The starting design was a 78-residue minibinder against an HPt domain-containing protein from Planctomycetaceae, whose sequence here may be a single domain. Nothing was measured: structures and binding changes alike came from a prediction model.

Target sequence: MISTQNLEPVRSEYADDEDFAELLEMFAEEIPDRRQRLEAAFADQNIEEVKTLAHQLKGAGGGYGYPDLTVVAARLESACKELDSAAMQTHYEALHAYLARITH

Starting design: DRDRDGRGGRREREQRERIRRALIETARQTYRLILRLIDFIERAVNGGGSSRRYIIRLIELLATEIDDLIDLLEQLAQ

Predicted structure:
């Protein structure tokens, strides 16, 4: 059973800017792969790889106009730096779910 | 690395493979951004107007992708 429930797609701050349309589509096309890499790294308990992926998504959030992505990714990155396993689980789940909302 | 059946080595190999694939994909995205930047600059020059904000954003995205490449390379060097 999939627990995606009634999650609505997230719009980029640049969603109405035609100059950004192709870039936003490029980013959205990458998201399933980034999400899968995050999932695999978390399942392997590879904290350094999870931290790196979170760091990269934090930067991408700013660049592609998804400020909430930056917030959620920063929380996971911080949890990894602190080696806080409970926070890592919580923020991994939040980031993993958020990424599913970036579609095209 | 106390795993006598080689599970530790297999996980390290799988991690390095994931990082290697991420490097290739990140490099591909960097190249696509360069092409978009070139195309946009050509249009701006030919059209007489330019979206300076968009060009700056593309450059910032390129910088982010290069930083990502460096991080991935550092992970492989470990």
């Amino acid at each position: 059973m999939i627990s995606t429930q009634n999650l609505e797609p997230v719009r980029s701050e640049y969603a109405d800017d035609e100059d950004f349309a192709e870039l936003l589509e490029m980013f959205a096309e990458e998201i399933p792969d980034r999400r899968q890499r995050l999932e695999a790294a978390f399942a392997d308990q590879n904290i350094e790889e999870v931290k790196t992926l979170a760091h990269q998504l934090k930067g991408a959030g700013g660049g592609y106009g998804y400020p909430d992505l930056t917030v959620v990714a920063a929380r996971l990155e911080s949890a990894c730096k602190e080696l806080d396993s409970a926070a890592m689980q919580t923020h991994y789940e939040a980031l993993h779910a958020y990424l599913a909302r970036i579609t095209h | 690395d106390r795993d006598r059946d080689g599970r530790g080595g297999r996980r390290e190999r799988e991690q390095r493979e994931r990082i290697r694939r991420a490097l290739i994909e990140t490099a591909r995205q960097t190249y696509r951004l360069i092409l978009r930047l070139i195309d946009f600059i050509e249009r701006a020059v030919n059209g007489g107007g330019s979206s300076r904000r968009y060009i700056i954003r593309l450059i910032e995205l390129l910088a982010t992708e290069i930083d990502d490449l460096i991080d991935l390379l550092e992970q492989l060097a470990q």

The binder lay against the target with two helices. On helix 1, R18 formed salt bridges with target D44 and E49, while R32, L33 and R36 met the stretch from target E22 to E29. On helix 2, Y54, R57, L58 and L61 covered a largely nonpolar patch made of target Y14, F20, L23, G63 and Y64. Mutations below are always in the binder.

## Design 1: L61E and E65F

On helix 2, L61 rested against target G63 and Y64, and E65 formed a salt bridge with target R34. With both mutated, predicted binding was weaker, and the model could not place the binder reliably. A carboxylate probably fits poorly on that nonpolar patch, and phenylalanine cannot form a salt bridge, but either mutation could have been responsible.

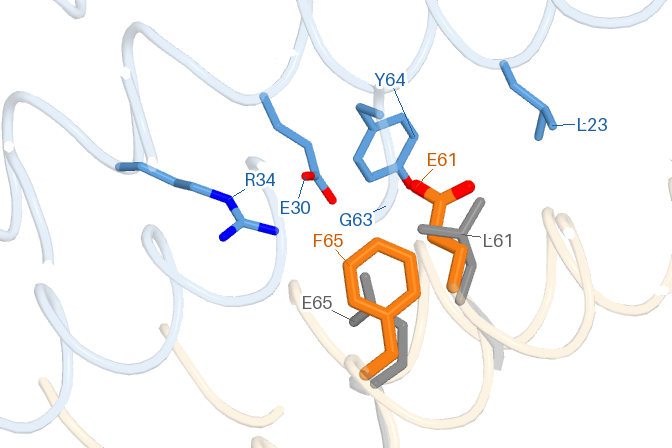
L61E and E65F overlaid on the earlier pose near target L23, E30, R34, G63 and Y64, with old side chains gray, new ones orange and target residues blue. Each close-up shows one of several predicted models, with close polar atoms joined by dashes; the description keeps to bonds found in a majority of the models.

## Design 2: R57Y

R57 hydrogen-bonded to target Y14 and lay against Y14, F20 and G63. The tyrosine variant was less likely to bind, by the model, and had no dependable pose. The site may need a flexible, positively charged chain that a rigid ring cannot imitate.

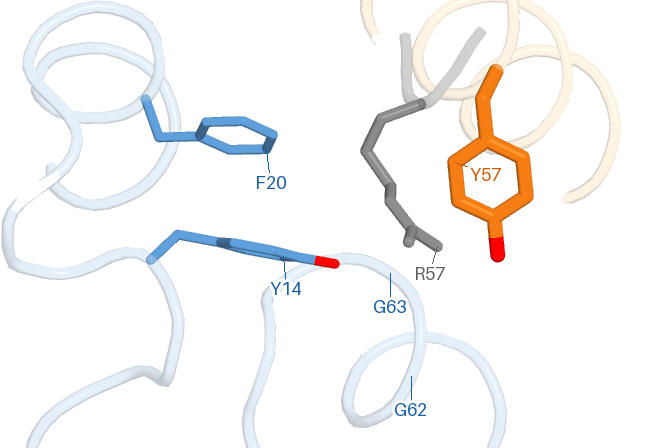
R57Y overlaid on the earlier pose, with target Y14, F20, G62 and G63.

## Design 3: L33T

L33, on helix 1, leaned on target M26. With threonine there, the modelled interface improved greatly, and this became the best design so far.

T33 hydrogen-bonded to target E30, and the binder shifted. Binder I19 now touched target N46, A22 touched target E49, and T26 hydrogen-bonded to that same glutamate. Binder R36 lost its salt bridge with target E22, and T64 left target G59. A small hydroxyl side chain probably suits the acidic neighbor better than leucine did, and may have let helix 1 settle into a better position.

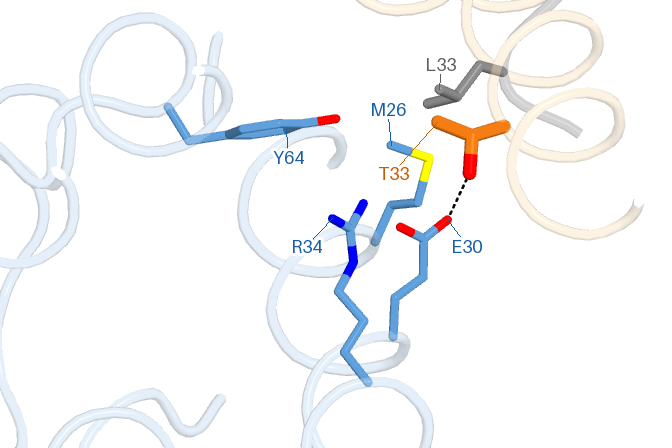
L33T, with the old binder overlaid on the new pose, beside target M26, E30, R34 and Y64.

## Design 4: R18K and R57K

R18 paired with target D44, and R57 still met target Y14, F20 and G63. Two lysines left predicted binding unchanged, and were not kept. K18 retained the salt bridge and K57 reproduced the arginine's contacts, suggesting that a long, flexible cation is enough at both sites.

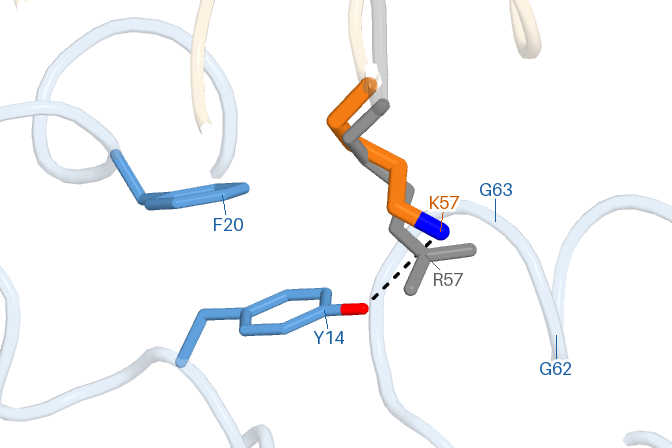
R57K with target Y14, F20, G62 and G63.

## Design 5: R53A and L61V

R53 touched target Y14 and formed a salt bridge with D17, while L61 contacted target L23, G63 and Y64. The predicted effect was neutral, so neither mutation was adopted.

A53 made no lasting contact, and V61 kept G63 and Y64 but lost L23. Among other adjustments, binder L37 reached target M26 and E65 paired with target R34. The R53 salt bridge appeared dispensable, and a smaller nonpolar residue seemed adequate at 61.

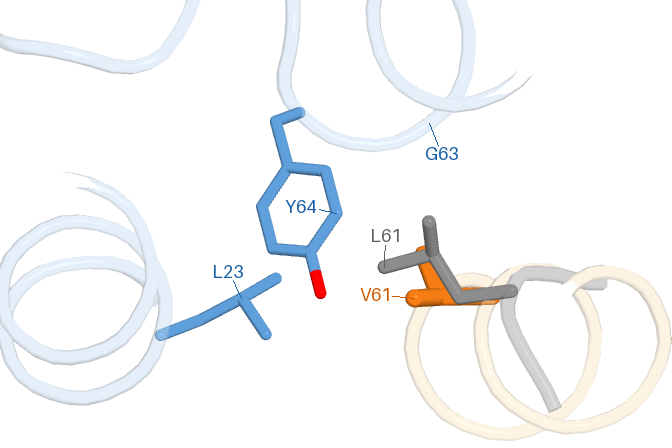
L61V with target L23, G63 and Y64.

## Design 6: R43G

R43, on helix 1, formed a salt bridge with target E22. Glycine made the design about as likely to bind, by the model, and arginine stayed. The contact disappeared, so this ion pair, at one end of the interface, probably contributed little.

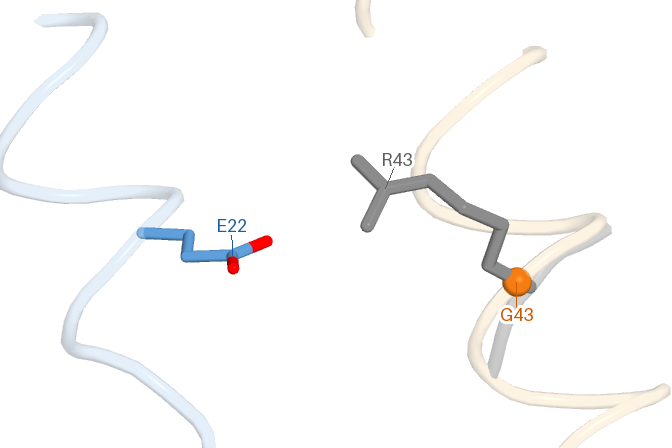
R43G beside target E22.

## Design 7: Q29V

Binder Q29 only grazed target E30, D33 and R37. The modelled interface held steady with valine, which was not retained. V29 just brushed D33, apparently exchanging one marginal contact for another.

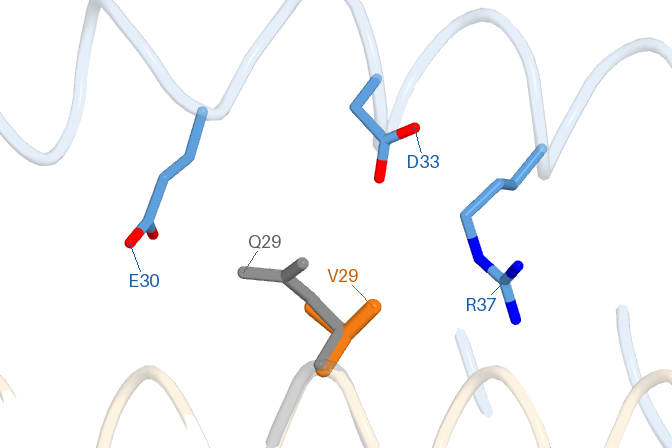
Q29V with target E30, D33 and R37.

## Design 8: A63V

A63, on helix 2, had no consistent contact with the target. Predicted binding was unchanged, and alanine remained. Valine did not reach the target either, which likely explains the result.

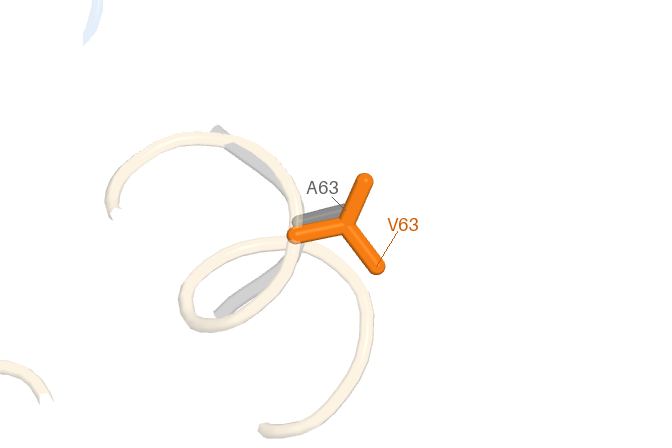
A63V, with no target residue near enough to be drawn.

## Design 9: F40M and Y54R

F40 lay over target E22, L23 and M26. Y54 hydrogen-bonded to the backbone of target D19 and pressed against D19, F20 and L23. The predicted effect of the pair was negative, and it was dropped.

M40 touched the same residues as phenylalanine had. R54 kept the backbone hydrogen bond and added a salt bridge with target E22, but no longer covered F20 or L23. Binder S51 also lost its backbone hydrogen bond to target D19, and R57 left target G63. Losing the aromatic ring at 54 is the likelier cause, though it was not tested alone.

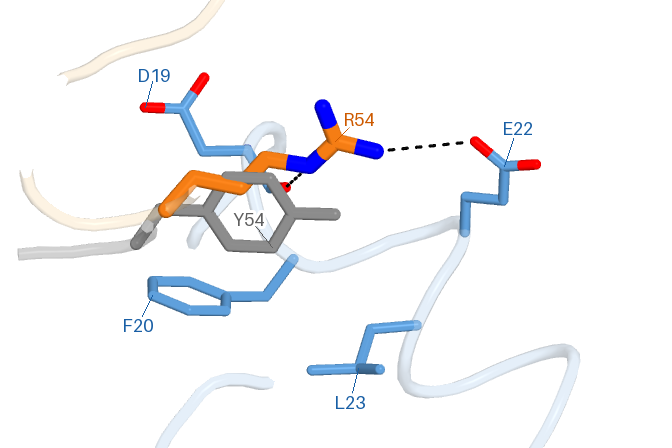
Y54R with target D19, F20, E22 and L23.

## Design 10: I19E and L72A

I19, on helix 1, touched target N46, and L72, on helix 2, touched target T52. Predicted binding was stronger, and both mutations joined L33T in the best design so far.

E19 still rested on N46, while A72 lost contact with the target. Binder Q15 gained a hydrogen bond to the backbone of target D44 and E65 paired with target R34, although T30 lost a hydrogen bond to target Q56. Removing two bulky nonpolar groups from polar surroundings may have helped, but the contacts do not show which mutation mattered.

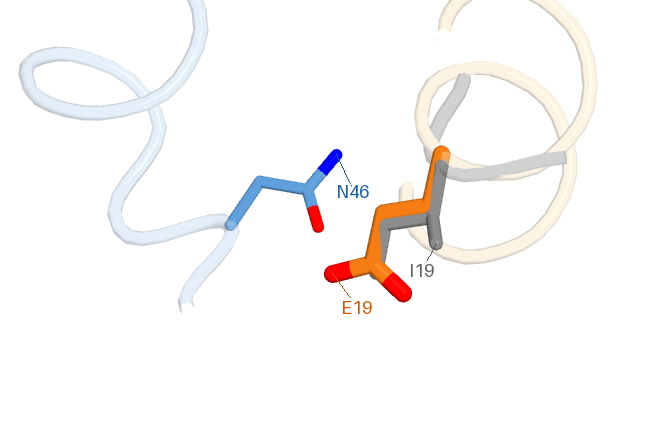
I19E beside target N46.

## Design 11: E19R and L61I

E19 sat against target N46, and L61 against target L23, G63 and Y64. Mutating both left predicted binding essentially as it was, and neither was carried forward.

R19 kept N46 and added a salt bridge and a backbone hydrogen bond to target D44, while binder Q15 lost its own bond to that backbone. I61, like valine earlier, held G63 and Y64 without L23. Position 19 seemed to accept either charge, though gains and losses may have cancelled.

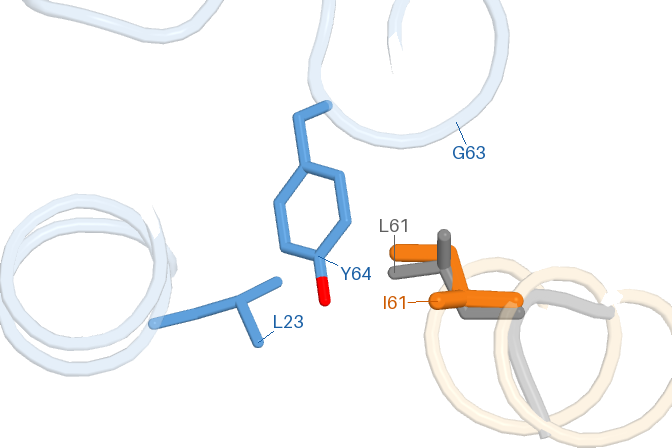
L61I with target L23, G63 and Y64.

## Design 12: L23I and E25Y

On helix 1, L23 skimmed target E49 and E25 skimmed target R37. The predicted effect was negligible, and the pair was set aside. I23 remained marginal, whereas Y25 hydrogen-bonded to target D33 and lay against D33 and R37. Extra contact with these charged residues apparently counted for little.

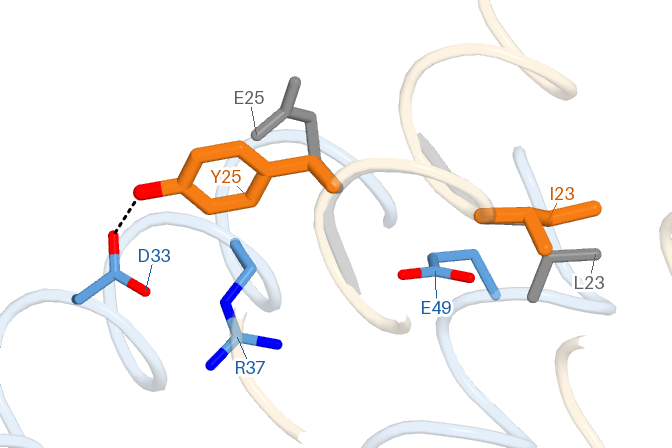
E25Y and L23I with target D33, R37 and E49.

## Design 13: E25K and R53E

E25 made only slight contact with target R37, as did R53 with target D17. Reversing both charges neither improved nor reduced predicted binding, so the original residues stayed. K25 lay along R37, and E53 had no stable partner. Both sites were probably too peripheral for charge to matter much.

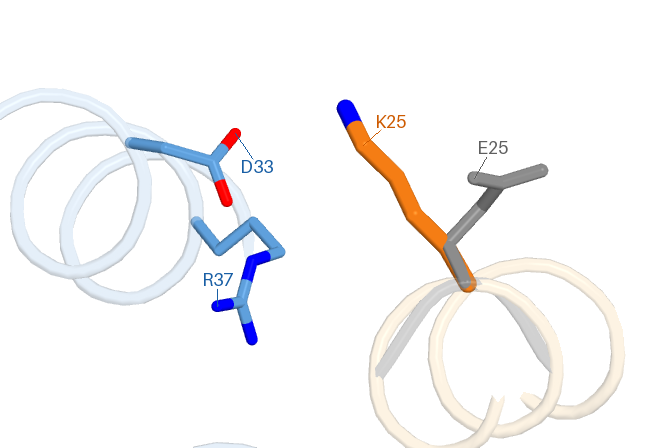
E25K with target D33 and R37.

## Design 14: E25W and D68Y

E25 was just within reach of target R37, and D68, on helix 2, rested on target Q56. The modelled interface deteriorated, and the mutations were discarded.

W25 lay against R37, and Y68 against target H55 and Q56. However, binder Q15, R18 and E19 lost their interactions with target D44 and N46. The added bulk may have levered that end of helix 1 away. Tyrosine had been tolerated at 25, which casts some suspicion on D68Y, but tryptophan is larger and neither mutation was isolated.

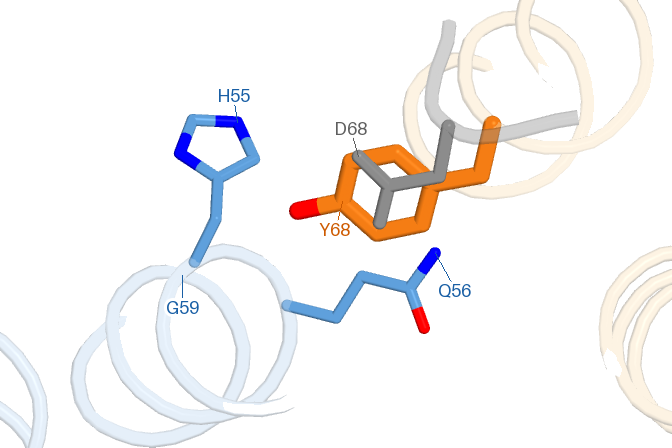
D68Y with target H55, Q56 and G59.

## Design 15: R18K and Q29E

R18 formed its salt bridge with target D44, and Q29 lightly touched target E30, D33 and R37. Predicted binding stayed level, and neither mutation was kept. K18 again preserved the bridge. E29 and binder E25 both contacted target R37 but sat near the like-charged D33, so attraction and repulsion may have balanced.

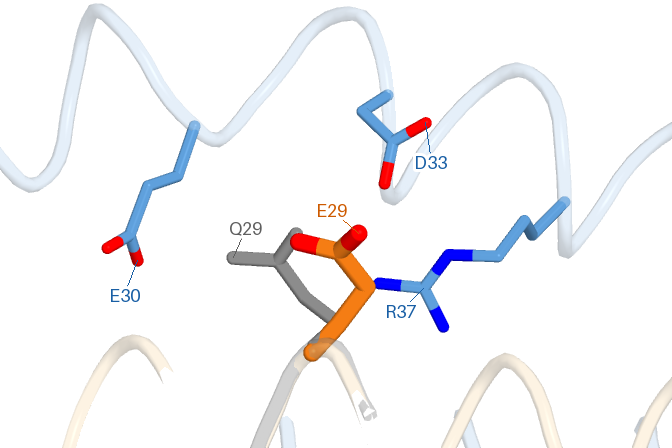
Q29E with target E30, D33 and R37.

## Design 16: F40N

F40 covered target E22, L23 and M26. With asparagine, the design was no more or less likely to bind, by the model, and phenylalanine remained.

N40 hardly reached E22 and L23, but binder L37 took up contact with target M26, and R57 hydrogen-bonded to the backbone of target G63. These may have compensated. The tolerance at 40 also points toward Y54R as the cause of the decline in design 9.

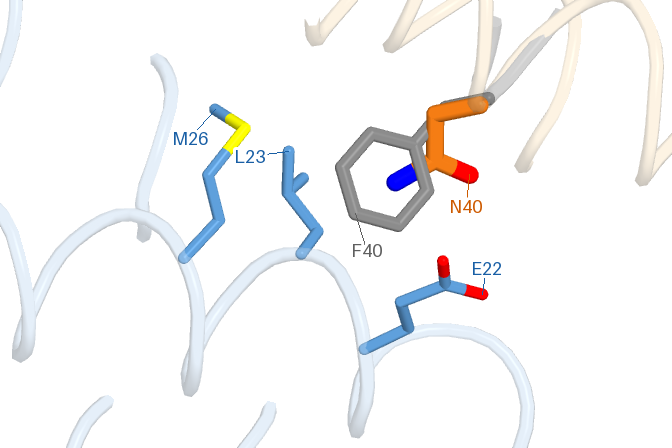
F40N with target E22, L23 and M26.

## Design 17: A22R

A22, on helix 1, sat against target E49. Arginine reduced predicted binding and was not adopted.

R22 touched target A40 and formed salt bridges with D44 and E49. Yet binder T26 lost its hydrogen bond to E49, Y54 left target L23, and binder E19 came close to the like-charged D44. The long side chain probably disturbed a close fit, costing more than its ion pairs returned.

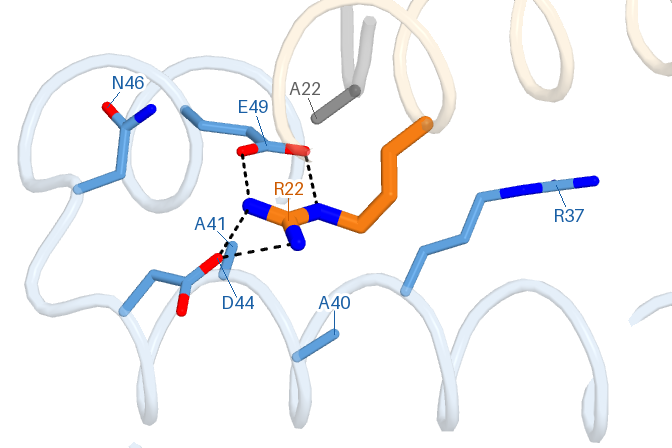
A22R with target R37, A40, A41, D44, N46 and E49.

## Design 18: E25K

The mutation at E25, which only brushed target R37, was now made alone. Its predicted effect was neutral, and glutamate stayed. K25 again lay along R37, supporting the view that charge matters little here.

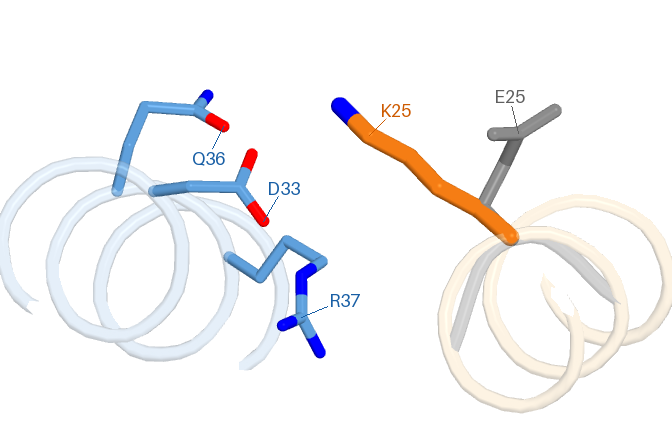
E25K with target D33, Q36 and R37.

## Design 19: R36Q

R36, on helix 1, rested on target M26 and formed salt bridges with target E29 and E30. The modelled interface was about as good with glutamine, which was not carried forward.

Q36 kept M26 but lost the ion pairs. Binder L61 also left target L23, and E65 lost its bridge to target R34. These salt bridges may be too exposed to water to add much.

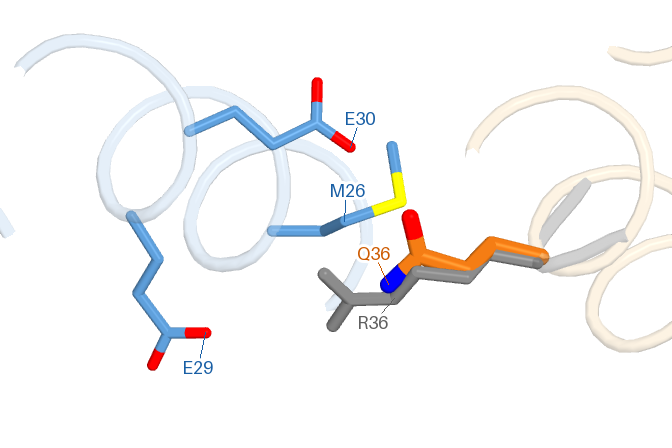
R36Q with target M26, E29 and E30.

## What the predictions favor

The best overall was design 10, carrying L33T, I19E and L72A. Its interface was modelled with confidence, and its predicted binding was far stronger than that of the starting design.

Final design: DRDRDGRGGRREREQRERERRALIETARQTYRTILRLIDFIERAVNGGGSSRRYIIRLIELLATEIDDLIDALEQLAQ

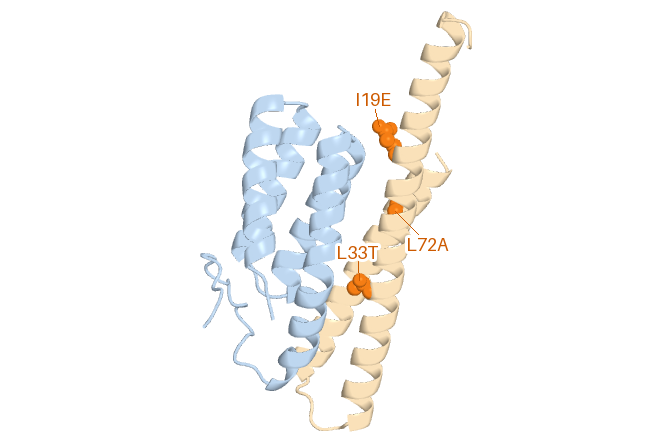
The final complex, with the target pale blue, the binder pale orange and side chains that differ from the start as orange spheres.

On helix 2, the predictions favor covering the target's Y14, F20, L23, G63 and Y64 patch. That appears to call for tyrosine at binder position 54, arginine or lysine at 57, and leucine, isoleucine or valine at 61. L58 also lay on this patch but was never varied.

On helix 1, they favor threonine at 33, hydrogen-bonding to target E30, which gave the largest predicted gain. They also favor a small residue at 22, leaving T26 free to bond with target E49. Either arginine or lysine at 18 paired with target D44. Glutamate at 19 and alanine at 72 were favored as a pair, while positions 25, 29, 40, 43, 53 and 63 tolerated change.

The predictions argue against tyrosine at 57 and arginine at 22. Less certainly, because these came in pairs, they argue against charge at 54 or 61, phenylalanine at 65, and large aromatics at 25 and 68 together. Although the target is acidic, adding salt bridges did not improve predicted binding, and a close fit of both helices seemed to matter more.